# Mutating a minibinder against a Burkholderiaceae inclusion body protein

The surface in question, on an inclusion body protein from Burkholderiaceae, was a patch of strands bearing threonine, isoleucine and valine, bordered by loops rich in serine, glycine and lysine. All structures and binding outcomes here were computed, and none was measured.

Target sequence: MSNYVQYGTNIRISNLYGGEGNPSYLGINTKQTTSITSALDPIGTYKSFSDYVNETQWTIGLVESSGDGSSVYSGDTITLVNASDGGNLALFNSYPPSDSGYPVATTTDTDDALVTINWTIIITTKKSGKDVGLNYEDNIILVANFNTLAGVLDTNGAGNNKPFQYLVTGSRLANRDGGSGTWKVLTVQG

Starting binder, 65 residues: MAFRFLDDLDDDEFYEYALRAIEARAGDPELGRAYERFKEIFLEYNSDEELFLMVFYRRWFRRRR

Predicted structure:
Amino acid sequence: MSNYVQYGTNIRISNLYGGEGNPSYLGINTKQTTSITSALDPIGTYKSFSDYVNETQWTIGLVESSGDGSSVYSGDTITLVNASDGGNLALFNSYPPSDSGYPVATTTDTDDALVTINWTIIITTKKSGKDVGLNYEDNIILVANFNTLAGVLDTNGAGNNKPFQYLVTGSRLANRDGGSGTWKVLTVQG
Amino acid sequence: MAFRFLDDLDDDEFYEYALRAIEARAGDPELGRAYERFKEIFLEYNSDEELFLMVFYRRWFRRRR
């Protein structure tokens, strides 16, 4: 299975809320401040990446491998570093969670016990325990772990989020709303 | 990580191997909490419990020291 996604590769990540034909790309907004103390930039999804080329690219990094250390495998612990702000995708437990879950933003702060940049990647489109490497176009979920708590990366919120199509949180509920916690891994096309 | 021996197993054989390895550690409370937590999350997205167990095995037992 030599065509697995490799650590250190830039990827785009689309949300499946709205259906397979309506991708929405995980990204940051560098022109809006966040109210989260230690956060770098707010995170949401964009309907199109054409005006947000670097903001929607993420470098996938190895924290803890379940395999050969070069390819991404289901169950690995990973980081995602944004190509625009250099920050890690992070879940913040320093604020009370809302009904939609924990705040998510980018950060450069890796030493705060109330912030995690570590996500367990689980590939939901695999059919065999012997082939669990990440292929482009696979569906994934991303789980940030905080001791006894977990946050699943999830779109939650539409409407007045411009320029974002959807807001993004760390949901305490798995499979909350019709694909909102399901993401597709894509090449950067560019 | 996985030796060629494990790569030669079919899915049923790998499942049994993974199950035995997890059961051998049943007295480890950290493993038990991780198992239940990831199982609950995984099954909300994919109902294949055997696949879950094989993915969980790779996550928690793939390292050799």

Each candidate was made from the running best, initially the starting binder. Target residues are labelled as such, and all others are the binder's.

## 1. p.Ile41Leu and p.Arg62Gly

Ile41 sat in helix 3 and Arg62 in helix 4, with unknown partners because the starting binder could not be placed reliably. With these mutations, the binder was predicted to bind less avidly. Its placement remained uncertain, though glycine may have destabilized the helix.

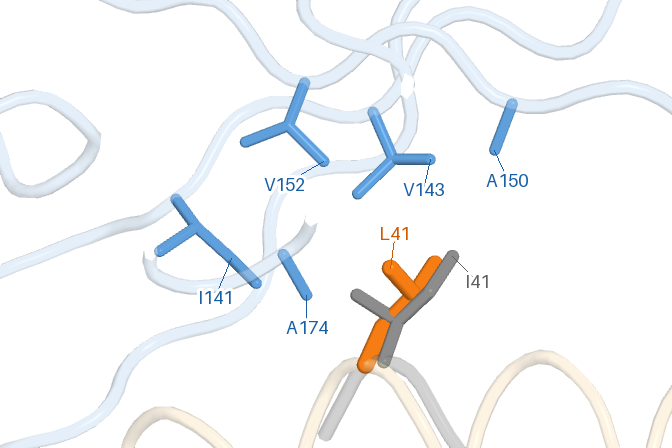
Binder p.Ile41Leu (old side chain gray, new orange) with target Ile141, Val143 and Ala150 (blue). Dashes in these pictures mark polar contacts in a single prediction; a bond that most other predictions lack is treated as absent in the text.

## 2. p.Met1His, p.Phe14Ser and p.Tyr45Leu

These mutations altered the N-terminus, helix 2 and helix 3, again without known contacts. The modelled affinity trailed that of the running best. No dependable complex emerged to explain why, but losing two aromatic rings could have weakened the binder's core.

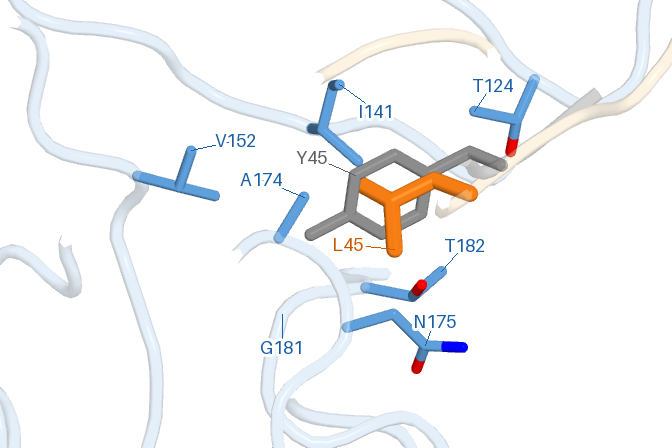
Binder p.Tyr45Leu with target Thr124, Ile141 and Val152.

## 3. p.Arg59Glu

This reversed a charge in helix 4, where Arg59 had no assignable partner. With glutamate in place, predicted binding fell. Docking stayed unresolved, so a dislike of negative charge here was only an inference.

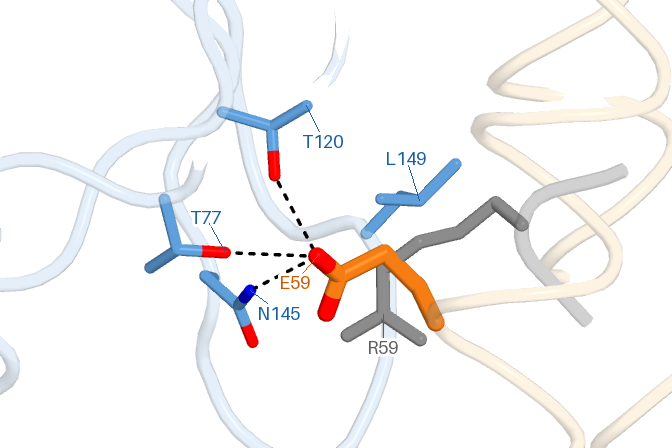
Overlay of binder p.Arg59Glu with target Thr77 and Thr120.

## 4. p.Phe38Ser and p.Leu51Gln

Two hydrophobic residues of unknown role, in helices 3 and 4, became polar. The binder was expected to hold the target less tightly. There were no trustworthy contacts to inspect, but either mutation might have removed useful nonpolar surface.

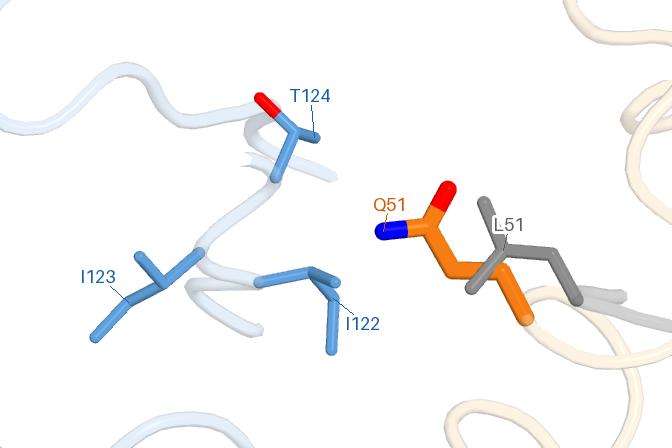
Overlay of binder p.Leu51Gln with target Ile122, Ile123 and Thr124.

## 5. p.Ala24Glu and p.Glu44Arg

Neither Ala24 in helix 2 nor Glu44 in helix 3 had established partners. The computed affinity fell short of the running best, which remained the starting binder. Without a credible binding mode, the loss went unexplained.

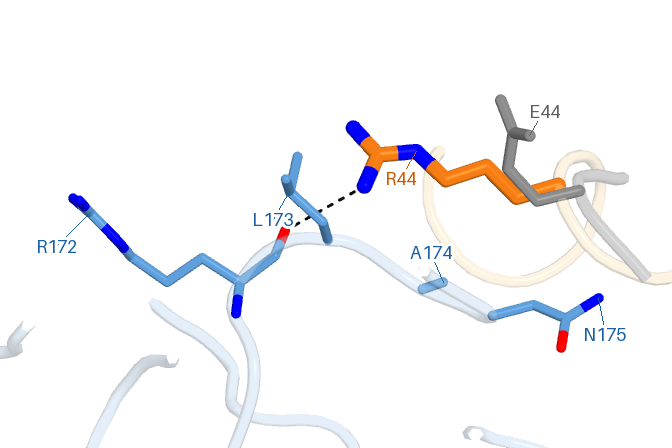
Binder p.Glu44Arg with target Arg172, Ala174 and Asn175.

## 6. p.Tyr45Val, p.Glu50Thr and p.Arg59Lys

Tyr45 in helix 3, and Glu50 and Arg59 in helix 4, likewise lacked defined contacts. With all three mutations in place, predicted binding rose, and this became the running best.

The binder now adopted a definite position. Val45 rested against target Thr124 and Ile141, while Lys59 lay on target Gly75 and Thr120 and hydrogen-bonded to target Thr77 and Thr120. Thr50 made no lasting contact. Compact valine plausibly fitted the strand surface better than tyrosine, but no mutation could be credited alone.

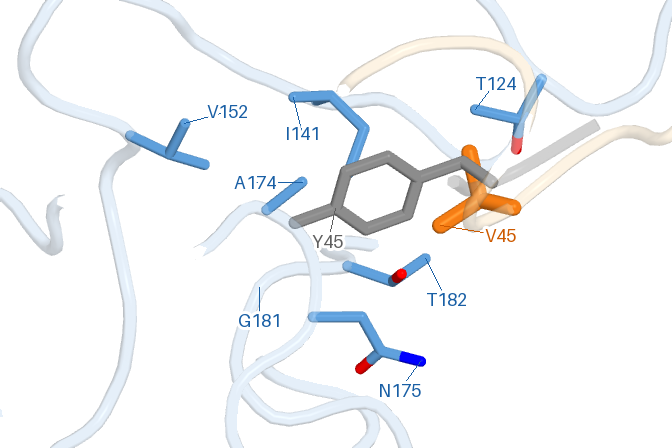
Binder p.Tyr45Val with target Thr124, Ile141 and Ala174.

## 7. p.Glu40Leu and p.Glu44Asp

In helix 3, Glu40 had no consistent partner, whereas Glu44 leaned on target Ala174 and Asn175. With this pair, the binder was predicted to bind far less avidly, and its defined placement vanished. An exposed leucine or aspartate's poorer helix propensity could have contributed.

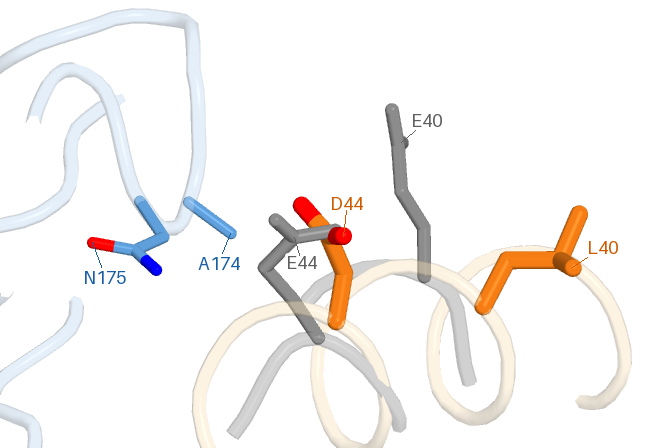
Overlay of binder p.Glu44Asp and p.Glu40Leu with target Ala174 and Asn175.

## 8. p.Met54Ile

Met54, in helix 4, lay against target Gly129. The modelled affinity conferred by isoleucine far exceeded that of the running best, and the mutation was carried forward.

Ile54 touched the same glycine, but Asp11 gained a hydrogen bond to that residue's backbone, and Leu51 gained contact with target Lys127. Isoleucine is branched and less flexible than methionine, so it may have seated this target loop more snugly against the surrounding binder residues.

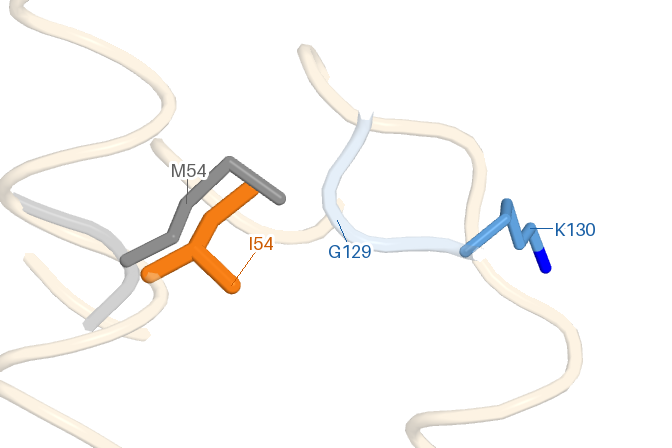
Binder p.Met54Ile with target Gly129 and Lys130.

## 9. p.Arg62Lys

Arg62, in helix 4, rested on target Ser66. With lysine in place, computed binding dropped. Lys62 only grazed target Ser65 and Ser66. Arg65 gained a salt bridge to target Glu64, but Arg37 and Phe38 lost interactions with target Leu149. Since charge was conserved, arginine's broad guanidinium group probably mattered.

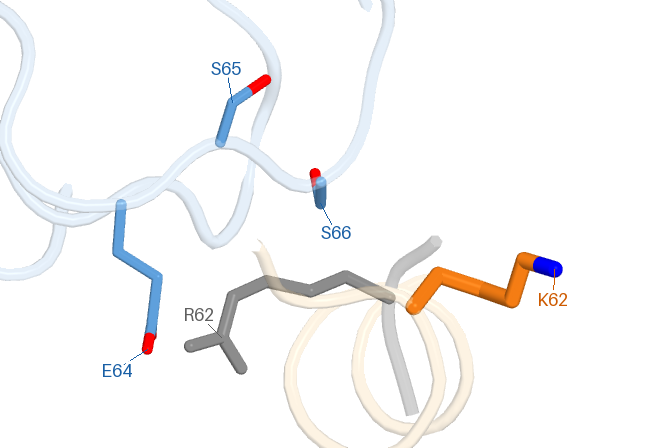
Binder p.Arg62Lys with target Glu64, Ser65 and Ser66.

## 10. p.Arg37Asn and p.Glu44Asp

Arg37, in helix 3, lay along target Thr148 and Leu149 and hydrogen-bonded to the backbone of target Leu149, Ala150 and Arg172. Glu44 touched target Ala174. The mutated binder was predicted to bind about as before and was not kept.

Asn37 bonded instead to the backbone of target Phe146 and Asn147, while the shorter Asp44 scarcely reached the target. One set of bonds may have compensated for another. Tolerance of Asp44 here also cast suspicion on Leu40 in candidate 7, although the backgrounds differed.

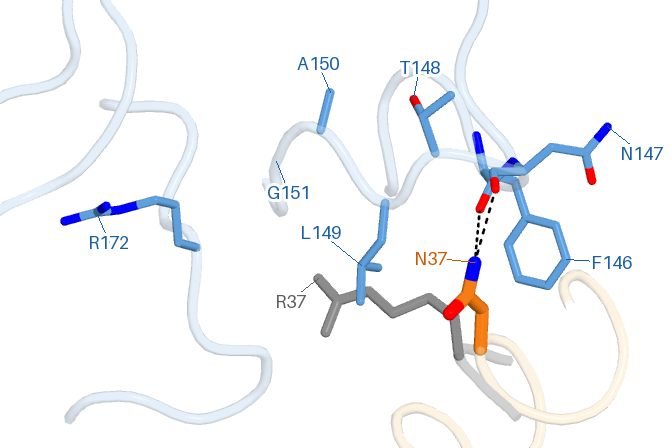
Binder p.Arg37Asn with target Phe146, Asn147, Leu149 and Arg172.

## 11. p.Phe38Met and p.Asp48Glu

Phe38 pressed against target Ile122 and Leu149, and loop residue Asp48 brushed target Lys127. The predicted affinity lagged far behind the running best, and no reliable complex remained. Losing a rigid ring from a hydrophobic patch seemed the likelier cause, though the mutations were not separated.

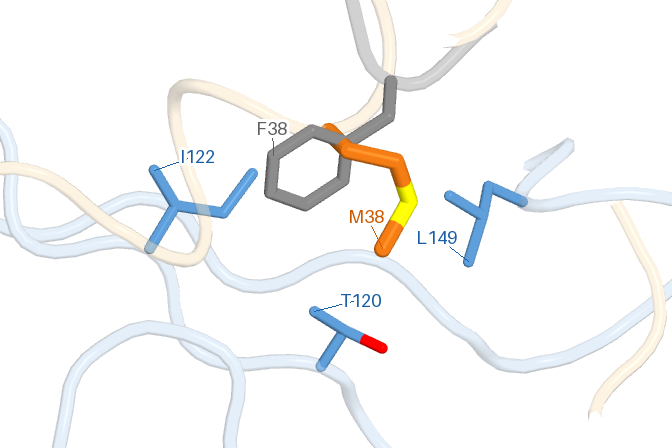
Overlay of binder p.Phe38Met with target Thr120, Ile122 and Leu149.

## 12. p.Leu9Ile and p.Asp48Arg

Loop residue Leu9 hydrogen-bonded through its backbone to target Lys130, and Asp48 lay at the edge of target Lys127. With both replaced, modelled binding fell sharply and the placement became uncertain. Arginine may have repelled those lysines, or isoleucine may have distorted the binder's loop.

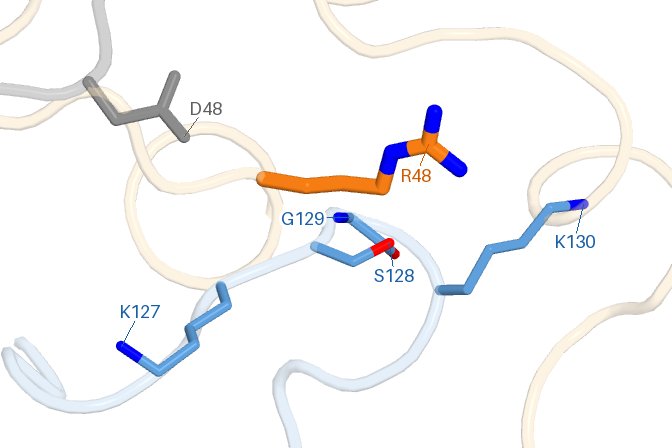
Overlay of binder p.Asp48Arg with target Lys127 and Lys130.

## 13. p.Phe38Glu and p.Lys59Leu

Phe38 covered target Ile122 and Leu149, while Lys59 hydrogen-bonded to target Gly75, Thr77 and Thr120. With these mutations, the binder was expected to bind much less avidly. It no longer docked convincingly, perhaps because a charge now faced nonpolar residues and a hydrocarbon faced polar groups.

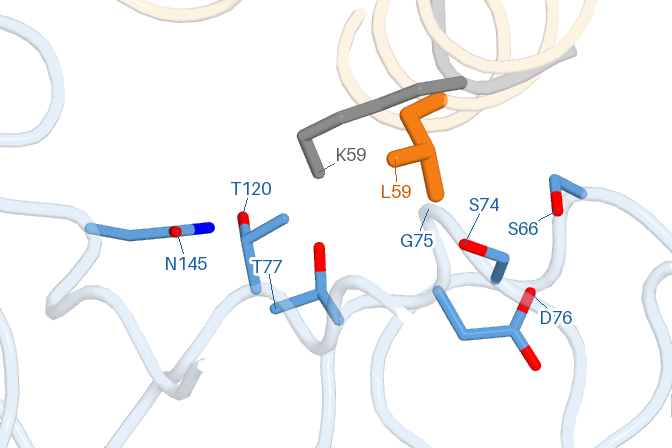
Overlay of binder p.Lys59Leu with target Gly75, Thr77 and Thr120.

## 14. p.Leu9Glu

Leu9's link to the target was its backbone bond with target Lys130. The computed affinity conferred by glutamate trailed the running best by a wide margin, and the binding mode was lost. That contact did not explain it, since glutamate has the same backbone. Leucine's side chain may have held the binder's loop in shape.

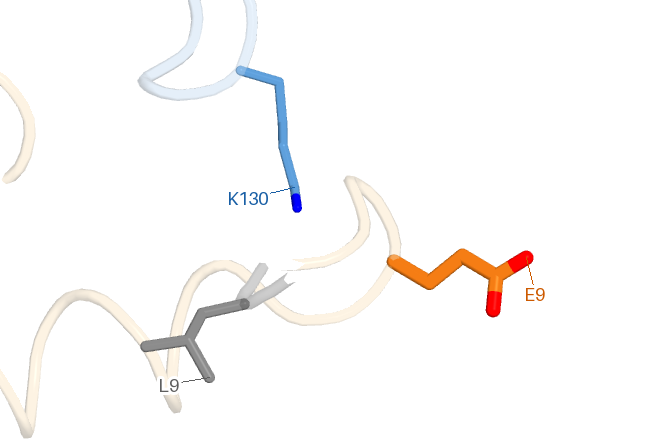
Overlay of binder p.Leu9Glu with target Lys130.

## 15. p.Phe3Leu and p.Arg37Ser

Phe3, near the N-terminus, had no persistent partner, while Arg37 bonded to the backbone of target Leu149, Ala150 and Arg172. With both mutations in place, predicted binding rose, and both were carried forward.

Leu3 made no stable contact either, and Ser37 merely skimmed target Asn145. However, Phe38 gained target Gly75, and Arg64 engaged target Gly67 and Asp68, even as Lys59 lost its bonds to target Thr77 and Thr120. A smaller residue at position 37 may have let the binder settle differently, though Leu3 could also have contributed.

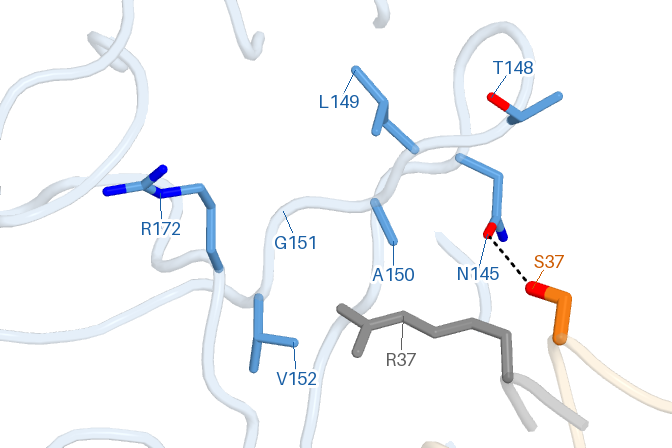
Binder p.Arg37Ser with target Asn145, Leu149 and Arg172.

## 16. p.Leu51Asn

Leu51 nestled against target Lys126, Lys127 and Ser128. With asparagine, the binder was predicted to bind far more weakly. Asn51 hydrogen-bonded to the backbone of target Ser128, but Asp7 and Asp11 lost interactions with that loop. New polar bonds apparently could not replace leucine's nonpolar packing, in keeping with the glutamine in candidate 4.

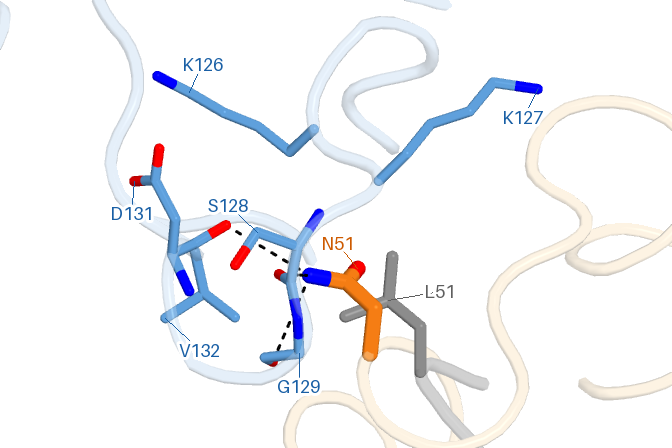
Binder p.Leu51Asn with target Lys126, Lys127 and Ser128.

## 17. p.Arg63Ala

Arg63, in the C-terminal tail, lay against target Glu64. The modelled affinity with alanine was below that of the running best. Ala63 still touched the glutamate, while Ser37 and Ile41 picked up target Phe146 and Phe38 lost target Gly75. Removing positive charge beside an acidic residue probably cost some attraction.

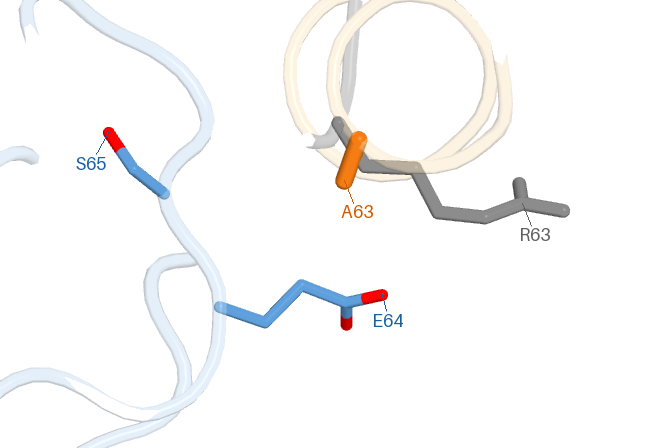
Binder p.Arg63Ala with target Glu64 and Ser65.

## 18. p.Phe14Tyr, p.Glu44Asp and p.Arg63Ala

Phe14 had no regular target contact, Glu44 touched target Ala174, and Arg63 met target Glu64. With these three mutations, computed binding declined. Tyr14 stayed off the interface, Asp44 and Ala63 made only glancing contacts, and Arg64 let go of target Gly67 and Asp68. Lys59 regained its bonds to target Thr77 and Thr120. Given candidate 17, Ala63 might have sufficed for the decline.

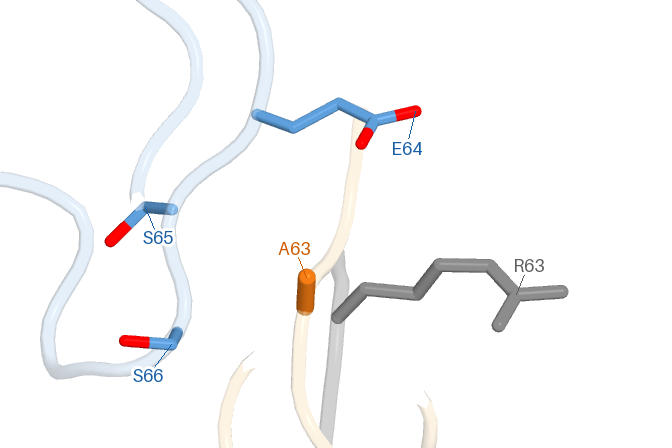
Binder p.Arg63Ala with target Glu64, Ser65 and Ser66.

## The overall best and what this target wants

Candidate 15 finished as the overall best, with a confidently modelled interface and predicted binding far better than at the start. It carried p.Phe3Leu, p.Arg37Ser, p.Tyr45Val, p.Glu50Thr, p.Met54Ile and p.Arg59Lys.

Final binder: MALRFLDDLDDDEFYEYALRAIEARAGDPELGRAYESFKEIFLEVNSDETLFLIVFYRKWFRRRR

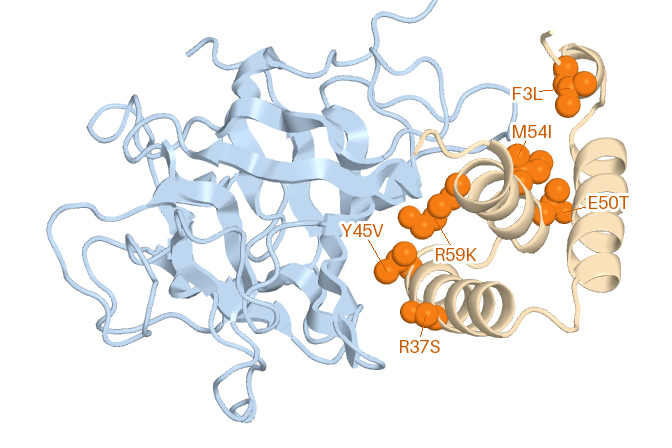
The final complex, with the target pale blue, the binder pale orange and side chains that differ from the start as orange spheres.

The predictions favored a hydrophobic helix 3 face over the strands: Phe38 and Phe42 on target Ile122, Ile41 on target Val143, and Val45 on target Thr124 and Ile141. Against the target's Lys126 to Lys130 loop, they favored aliphatic Leu51 and Ile54, supported by hydrogen bonds from Asp11 and the backbones of Asp7 and Leu9. Toward the C-terminus, they favored basic residues, with Lys59 on target Gly75 and arginines at 62 to 64 near target Glu64 to Asp68.

Single mutations argued against glutamate at 9 or 59, asparagine at 51, lysine at 62 and alanine at 63. Combined mutations suggested, less firmly, keeping Phe38, Glu40 and Asp48. Overall, the predictions favored preserving close nonpolar packing and the arginine tail over adding hydrogen bonds.